# Editing a nanobody against a Streptomyces DUF4429 domain-containing protein

Target, a DUF4429 domain-containing protein from Streptomyces: MSEYAGYAEIVYWRRSLWNGARCVPVVLSLFPGELRAEDRDGQVVVQGDPREVEGRLTRLGTLLITVRGKRYALVGRGGGMSPVPSPEQRAAVSAFGASSPAAGGAVDQVLNAGAGARMRAWHARLGGAGARLW

Starting nanobody, numbered sequentially along the chain: QVQLVESGGGMVQPGGSLRLSCAASGFTFSDETMSWVRRAPGKGPEWVSSISKDGGAKLYADSVKGRFTISRDNAKNTLYLQMNSLKPEDTALYYCAKGMPLLLSPNHDWGQGTQVTVSS

A model of the two together, with the target as the first chain:
């Protein structure tokens, strides 16, 4: 098992499965013993111990996780109605060398090729941190 | 109610050292990741360092690696930051924080902070 260091990256939280075009950007961070996601206002929307996380990655690139009894759907980019990450979110992840995903527009279509890879990397990263994944 | 009281700041010359402390109460300290965050004049908050609940894992911002050491004493509910080789850009108000807050939130529990001033 590879040792993991702390990491943070912007991903999108799909709050409703019925309206995937309206996801919100979160700073998803992982540290030994702590998985955390912070929205554009800095509100903690996901928090828990990664060793107590269960989840799976769908064929469409959605990372579905359960953290402390709540289900979350995370995707690598936003839909056409999704807000862009805040300047604060972009600054927060820059210390970790992560690039920020774009939301909406033609530039987002070029970047969409990496959104699935981003979520596959998070699936692997959570598995390395002790999450029960399938 | 979460209470976090930082201390140990002061004025030092470049190259000097300081040790910050944070006394925690109102929550189970040994169950929480703890962090140091700083705010320089005219800037937003900058995450500095985090330590896992058992102290076994430590993470540092690139700007402080090799110079700062985070530690904790769970029996005393106290978080520490040993700051060596201080530089003028380390001048800031230093806060301890529960968890690993990477963004400013008005709803997060912050203490008053402790001022560190590194003057040339």
């Amino acid at each position: 098992m590879s040792e993991y260091a702390g990491y943070a990256e912007i991903v999108y939280w799909r709050r409703s499965l019925w309206n995937g075009a309206r996801c919100v950007p979160v700073v998803l961070s992982l540290f030994p013993g702590e998985l955390r996601a912070e929205d554009r206002d800095g509100q903690v929307v996901v928090q828990g111990d990664p060793r107590e996380v269960e989840g799976r990655l769908t064929r469409l690139g959605t990372l579905l996780i359960t953290v402390r009894g709540k289900r979350y759907a995370l995707v690598g980019r936003g839909g056409g109605m999704s807000p862009v990450p805040s300047p604060e979110q972009r600054a927060a992840v820059s210390a970790f060398g992560a690039s920020s995903p774009a939301a909406g527009g033609a530039v987002d279509q070029v970047l969409n090729a990496g959104a699935g890879a981003r979520m596959r990397a998070w699936h692997a990263r959570l598995g390395g941190a002790g999450a029960r994944l399938w | 109610q979460v209470q976090l009281v930082e201390s140990g700041g002061g004025m030092v010359q470049p190259g000097g050292s300081l040790r910050l402390s944070c006394a925690a109460s109102g929550f189970t300290f040994s169950d929480e990741t703890m962090s140091w965050v700083r705010r320089a004049p005219g800037k937003g908050p900058e995450w500095v360092s985090s330590i896992s609940k058992d102290g076994g894992a430590k993470l540092y911002a690139d700007s402080v690696k090799g110079r700062f050491t985070i530690s904790r004493d769970n029996a005393k509910n106290t978080l520490y930051l040993q700051m060596n080789s201080l530089k003028p850009e380390d001048t800031a108000l230093y806060y301890c924080a529960k968890g690993m807050p990477l963004l400013l939130s008005p709803n997060h529990d912050w203490g008053q902070g402790t001022q560190v001033t590194v003057s040339s």

All structures and binding effects described here are computed, not measured.

## Trial 1: Met100 to Phe and Pro101 to Thr

In the binder's CDR3, Met100 rests against target Phe31 and makes a backbone hydrogen bond with target Arg36, while Pro101 grazes target Arg36 and Glu38. Together, the edits are expected to enhance affinity, and they enter the working design.

Phe100 contacts target Ser29, Leu30, Phe31 and Phe96, with a backbone hydrogen bond to Glu34. Thr101 hydrogen-bonds to target Glu38. The ring may cover this largely hydrophobic patch better, and the hydroxyl suits its charged neighbors, but their contributions cannot be separated.

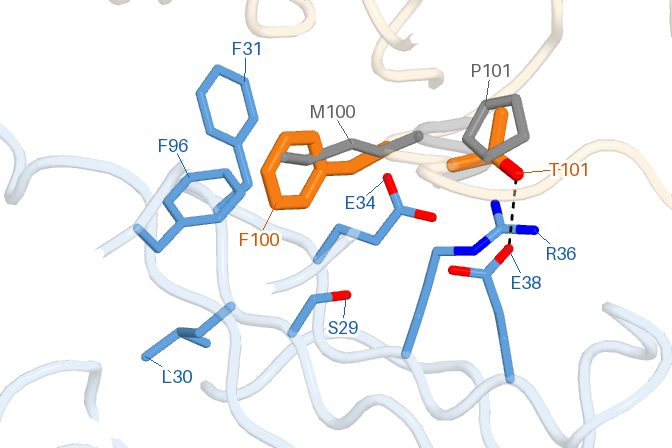
Met100 to Phe and Pro101 to Thr, with old side chains gray, new ones orange, and target residues including Phe31, Glu38 and Phe96 blue. Only one of the repeated predictions is pictured each time, with dashes for its possible hydrogen bonds; some don't hold up in repeat predictions, and the text doesn't count them.

## Trial 2: His108 to Asn

His108, in CDR3, has no lasting contact with the target. Predicted affinity increases, and the edit is kept.

Asn108 hydrogen-bonds to target Arg36 and touches target Val44. Binder Pro106 and Asn107 also gain contacts, although Ser52 and Phe100 lose some. The small amide probably helps this end of the loop settle against the target.

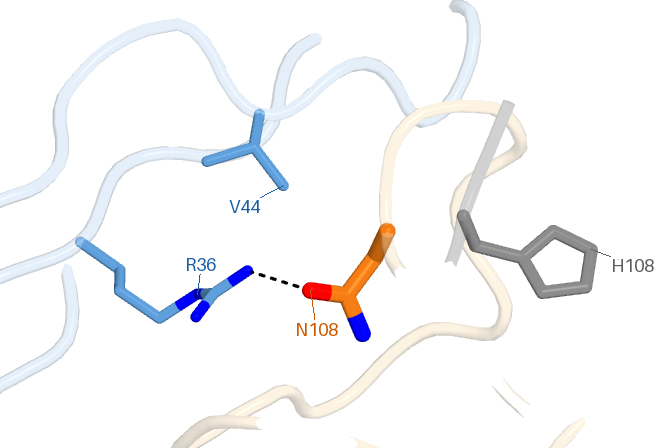
His108 to Asn, beside target Arg36 and Val44.

## Trial 3: Thr33 to Val and Leu104 to Phe

Thr33, in CDR1, touches target Phe31 and hydrogen-bonds to target Glu34; Leu104, in CDR3, has no stable partner. The pair is predicted to be advantageous and is carried forward.

Val33 keeps the contact with target Phe31 without the hydrogen bond, and Phe104 only skims target Asp41 and Gly42. Binder Lys53 gains a salt bridge to target Asp49, and Thr101 switches its hydrogen bond to target Arg36. Valine may suit its aromatic neighbor better, though either edit could be responsible.

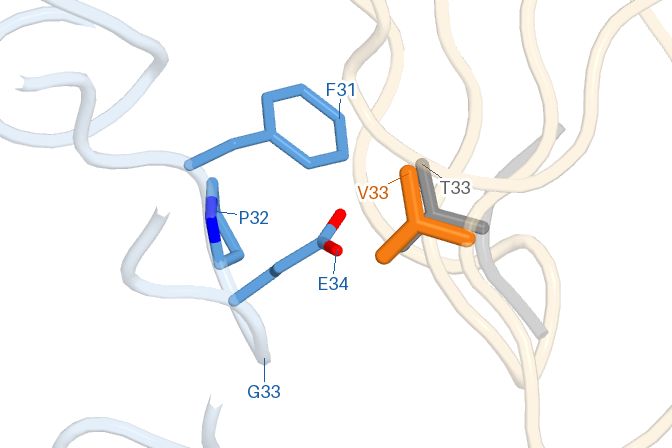
Thr33 to Val, near target Phe31 and Glu34.

## Trial 4: Leu103 to His and Asn107 to Thr

In CDR3, Leu103 lies among target Glu38, Gly42, Glu88, Gln89 and Ala92, with a backbone hydrogen bond to Glu38. Asn107 brushes target Gln43. Predicted affinity decreases sharply, so the working design stands.

His103 hydrogen-bonds to target Glu38 but loses Glu88 and Gln89, while binder Phe100 and Leu102 lose backbone hydrogen bonds. A polar ring may fit poorly here and unsettle the loop, though its effect is not isolated.

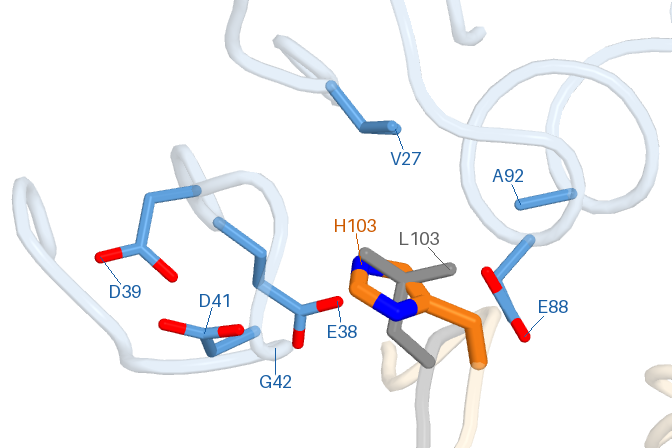
Leu103 to His, among target Glu38, Gly42, Glu88 and Ala92.

## Trial 5: Phe29 to Ile and Phe100 to Leu

Binder Phe29, in CDR1, makes no persistent target contact, whereas Phe100 spans target Ser29, Leu30, Phe31 and Phe96. The edits are predicted to weaken binding and are dropped.

Leu100 retains the backbone hydrogen bonds but no longer reaches target Leu30 or Phe96. Reduced coverage is a plausible cause, although Ile29 could also disturb CDR1.

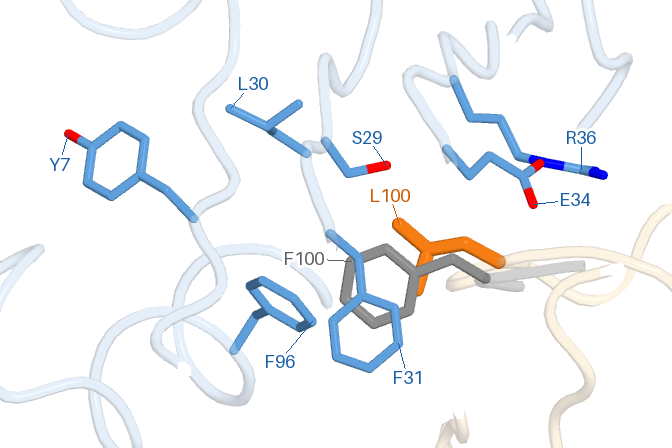
Phe100 to Leu, facing target Ser29, Leu30, Phe31 and Phe96.

## Trial 6: Thr101 to Tyr

Binder Thr101 hydrogen-bonds to target Arg36. Tyrosine is predicted to be severely damaging and is not kept.

The variant cannot be placed reliably on the target, so its contacts are unknown. The ring may be too large for this position.

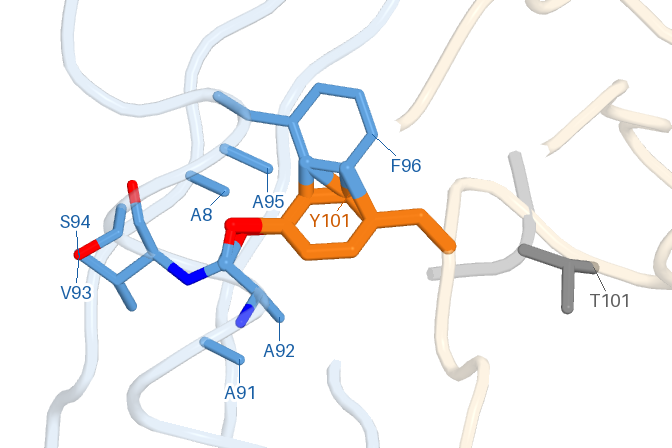
Thr101 to Tyr, drawn with target Ala8, Ala92 and Phe96.

## Trial 7: Gly99 to Glu and Leu103 to His

Gly99, in CDR3, lightly touches target Glu34 and Arg36, and Leu103 occupies its site between target Glu38 and Ala92. This combination is expected to reduce affinity greatly and is discarded.

No dependable binding arrangement emerges. Glutamate could crowd the interface or repel target Glu34, and His103 has now appeared in two heavy losses, but neither edit is tested alone.

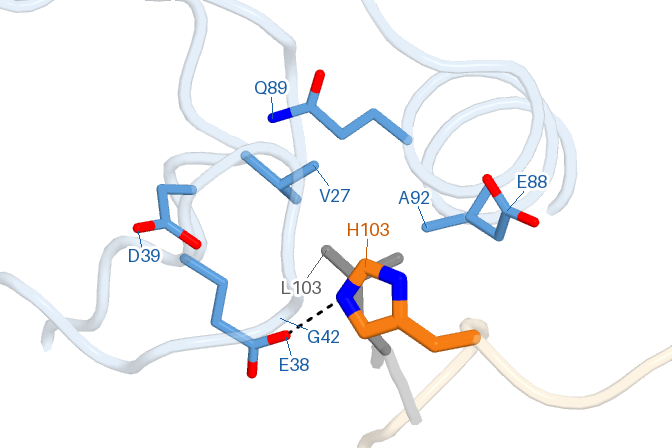
Leu103 to His, with target Val27, Glu38 and Gln89.

## Trial 8: Thr101 to Ala and Leu103 to Ile

Thr101 bonds to target Arg36, while Leu103 contacts target Glu38, Gly42 and the helix around Gln89. The edits are predicted to be tolerated, without a gain, so the working design is unchanged.

Ala101 only grazes target Arg36 and Glu38. Ile103 preserves the backbone bond to target Glu38 and reaches Val27. This suggests that small size matters more than a hydroxyl at 101, and that 103 accepts another branched aliphatic residue.

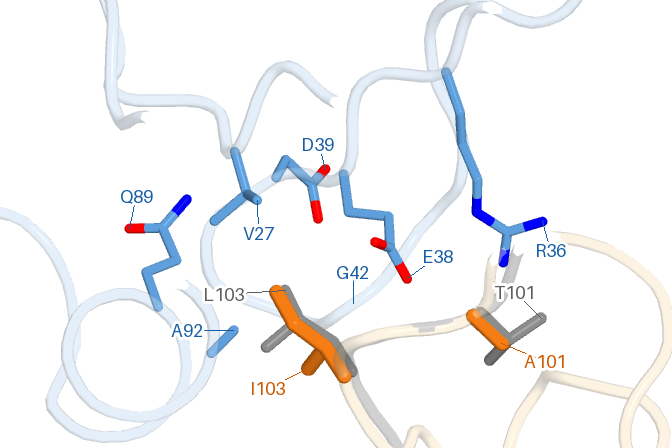
Thr101 to Ala and Leu103 to Ile, near target Val27, Arg36 and Glu38.

## Trial 9: Thr101 to Phe

A phenyl ring replaces the binder side chain at the position bonded to target Arg36. Predicted affinity decreases steeply, and threonine stays.

The modelled complex is too uncertain to interpret. With tyrosine similarly costly and alanine tolerated in a pair, bulk is the likely problem.

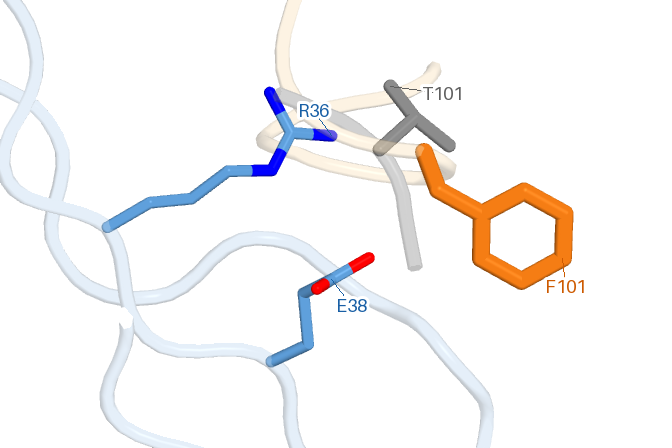
Thr101 to Phe, overlaid on the working design's pose beside target Arg36 and Glu38.

## Trial 10: Leu59 to Tyr and Pro106 to Tyr

Leu59, in CDR2, sits against target Gly6 and Phe31; Pro106, in CDR3, now has no consistent target contact. The pair is predicted to weaken binding substantially and is set aside.

The binder's placement becomes uncertain. Tyr59 might overfill its site, or losing proline might loosen CDR3.

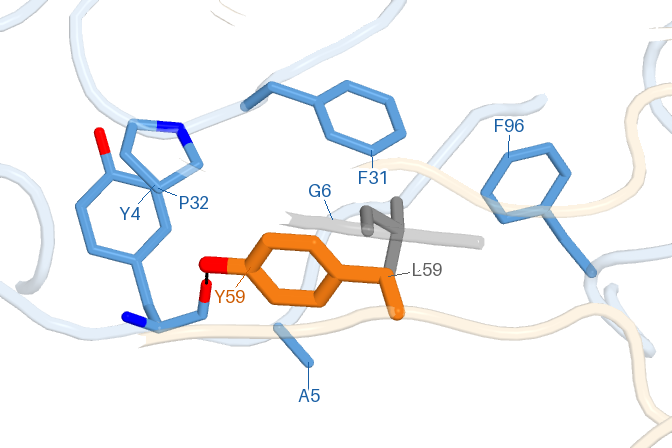
Leu59 to Tyr, with target Gly6, Phe31 and Phe96.

## Trial 11: Ser50 to Asp and Ser105 to Pro

Ser50, in CDR2, contacts target Phe31. Ser105, in CDR3, touches target Gly42 and hydrogen-bonds to Gln43. The edits are expected to reduce affinity markedly, so both serines remain.

Asp50 still meets target Phe31, Pro105 makes only glancing contacts, and binder Phe100 loses target Leu30 and Phe96. Placing a charge against an aromatic ring could be costly, as could trading a hydrogen bond for a constrained backbone.

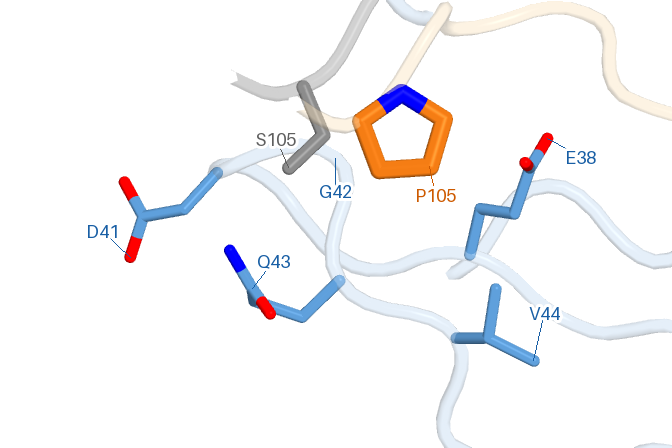
Ser105 to Pro, alongside target Gly42, Gln43 and Val44.

## Trial 12: Gly99 to Lys and Ser105 to Thr

Gly99 lies just within reach of target Glu34 and Arg36, and Ser105 engages target Gly42 and Gln43. The combination is predicted to be highly damaging and is rejected.

There is no trustworthy geometry to inspect. Large losses now accompany both charges at 99, hinting at limited space, though each came with a second edit.

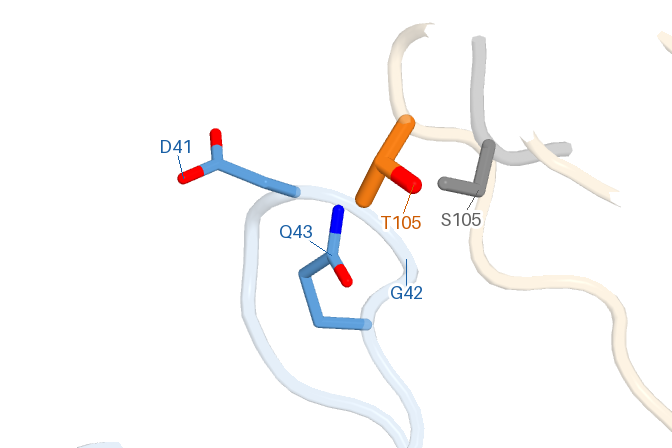
Ser105 to Thr, overlaid on the working design's pose near target Gly42 and Gln43.

## Trial 13: Asn107 to Leu

Binder Asn107 has only marginal contact with target Gln43. Predicted affinity is essentially unchanged, and asparagine is retained.

Leu107 brushes the same residue, suggesting that this side chain contributes little to the interface.

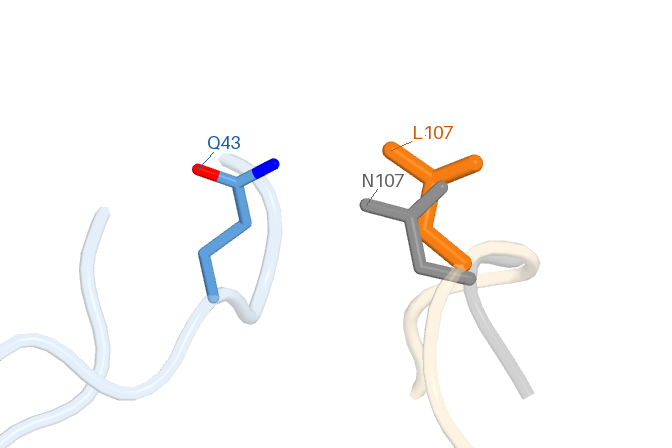
Asn107 to Leu, next to target Gln43.

## Trial 14: Leu102 to Ile

Leu102, in CDR3, touches target Phe96 and makes a backbone hydrogen bond with target Glu38. The edit is predicted to be tolerated but offers no advantage, so leucine stays.

Ile102 contacts target Val27, Ala92 and Phe96, while binder positions 102 and 103 lose their backbone bonds to target Glu38. Added hydrophobic contact may offset the lost bonds.

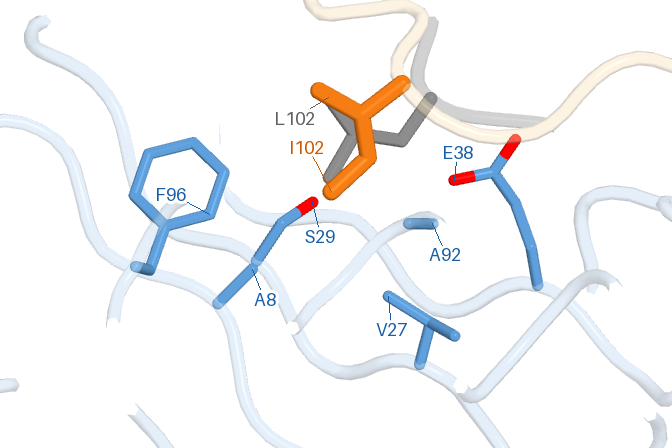
Leu102 to Ile, among target Val27, Glu38, Ala92 and Phe96.

## Trial 15: Ile51 to Trp and Gly56 to Leu

In CDR2, Ile51 grazes target Phe31 and Gly56 grazes target Met1. A large decrease in predicted affinity follows, and neither edit is adopted.

Both new side chains remain peripheral, and binder Leu103 loses target Ala92. The contacts do not explain so large a loss; strain within CDR2 is one possibility.

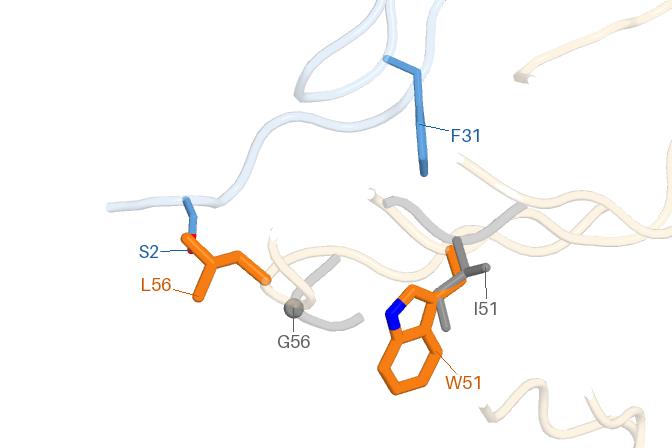
Ile51 to Trp and Gly56 to Leu, with target Ser2 and Phe31.

## Trial 16: Leu59 to Tyr

Binder Leu59, which contacts target Gly6 and Phe31, is now edited alone. Tyrosine is predicted to weaken binding greatly and is not carried forward.

Again the complex cannot be modelled with confidence. This edit alone could account for the loss in trial 10, probably because the site cannot accommodate the longer, rigid side chain.

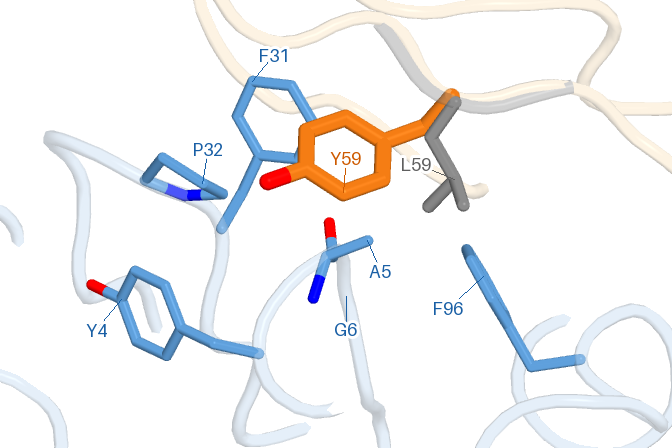
Leu59 to Tyr, overlaid on the working design's pose beside target Gly6 and Phe31.

## Trial 17: Gly99 to Pro

Binder Gly99 makes faint contact with target Glu34 and Arg36. Proline is expected to reduce affinity severely, so glycine remains.

Pro99 meets target Phe31, but the binder shifts. Lys53 loses its salt bridge to target Asp49, and Phe100 loses target Leu30 and its backbone bond to Glu34. All the replacements tried at 99 are consistent with a need for glycine's small size or backbone freedom.

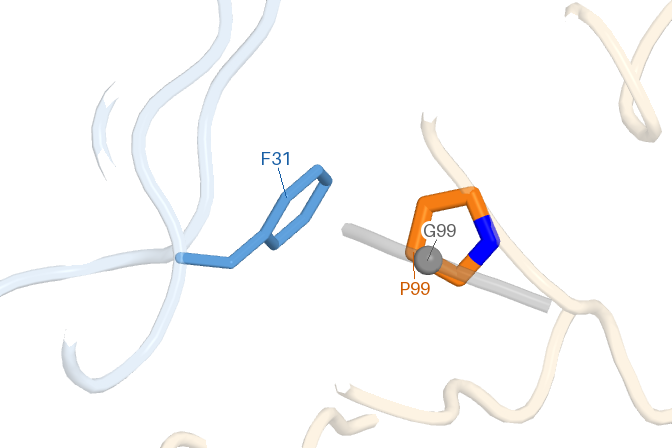
Gly99 to Pro near target Phe31, with the previous binder overlaid on the new pose.

## What the predictions favor

The best design comes from trial 3 and carries Thr33 to Val, Met100 to Phe, Pro101 to Thr, Leu104 to Phe and His108 to Asn. Its modelled interface is confident, and it is predicted to bind far better than the starting nanobody.

Final sequence: QVQLVESGGGMVQPGGSLRLSCAASGFTFSDEVMSWVRRAPGKGPEWVSSISKDGGAKLYADSVKGRFTISRDNAKNTLYLQMNSLKPEDTALYYCAKGFTLLFSPNNDWGQGTQVTVSS

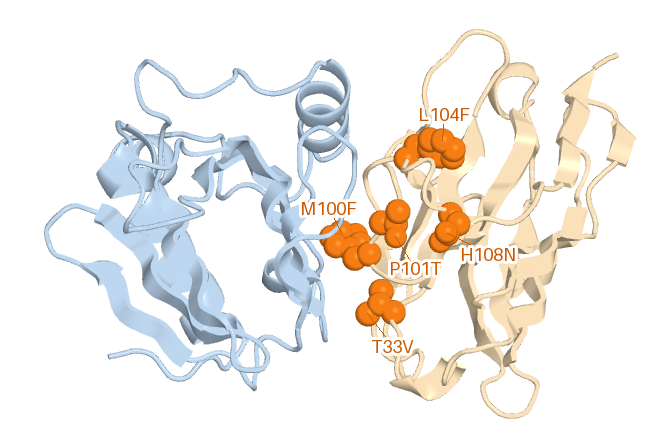
The final complex, with the target pale blue, the binder pale orange and side chains that differ from the start as orange spheres.

The predictions favor a largely hydrophobic surface around target Phe31 and Phe96, supplied by binder Val33, Trp47, Ser50, Leu59, Leu102 and an aromatic Phe100. Backbone hydrogen bonds from binder positions 100, 102 and 103 hold CDR3 along target Glu34, Arg36 and Glu38. Leucine or isoleucine suits 102 and 103, a small residue suits 101, and glycine is preferred at 99.

At the edges, binder Lys53 pairs with target Asp49 and Ser105 bonds to target Gln43. Asparagine is favored over histidine at 108, although its initial contacts are not prominent in the final model.

The clearest things to avoid are aromatic rings at 101, tyrosine at 59 and proline at 99. Charged residues at 99, His103, Asp50, Pro105 and added bulk at 51 and 56 also look unfavorable, but that evidence comes only from paired edits.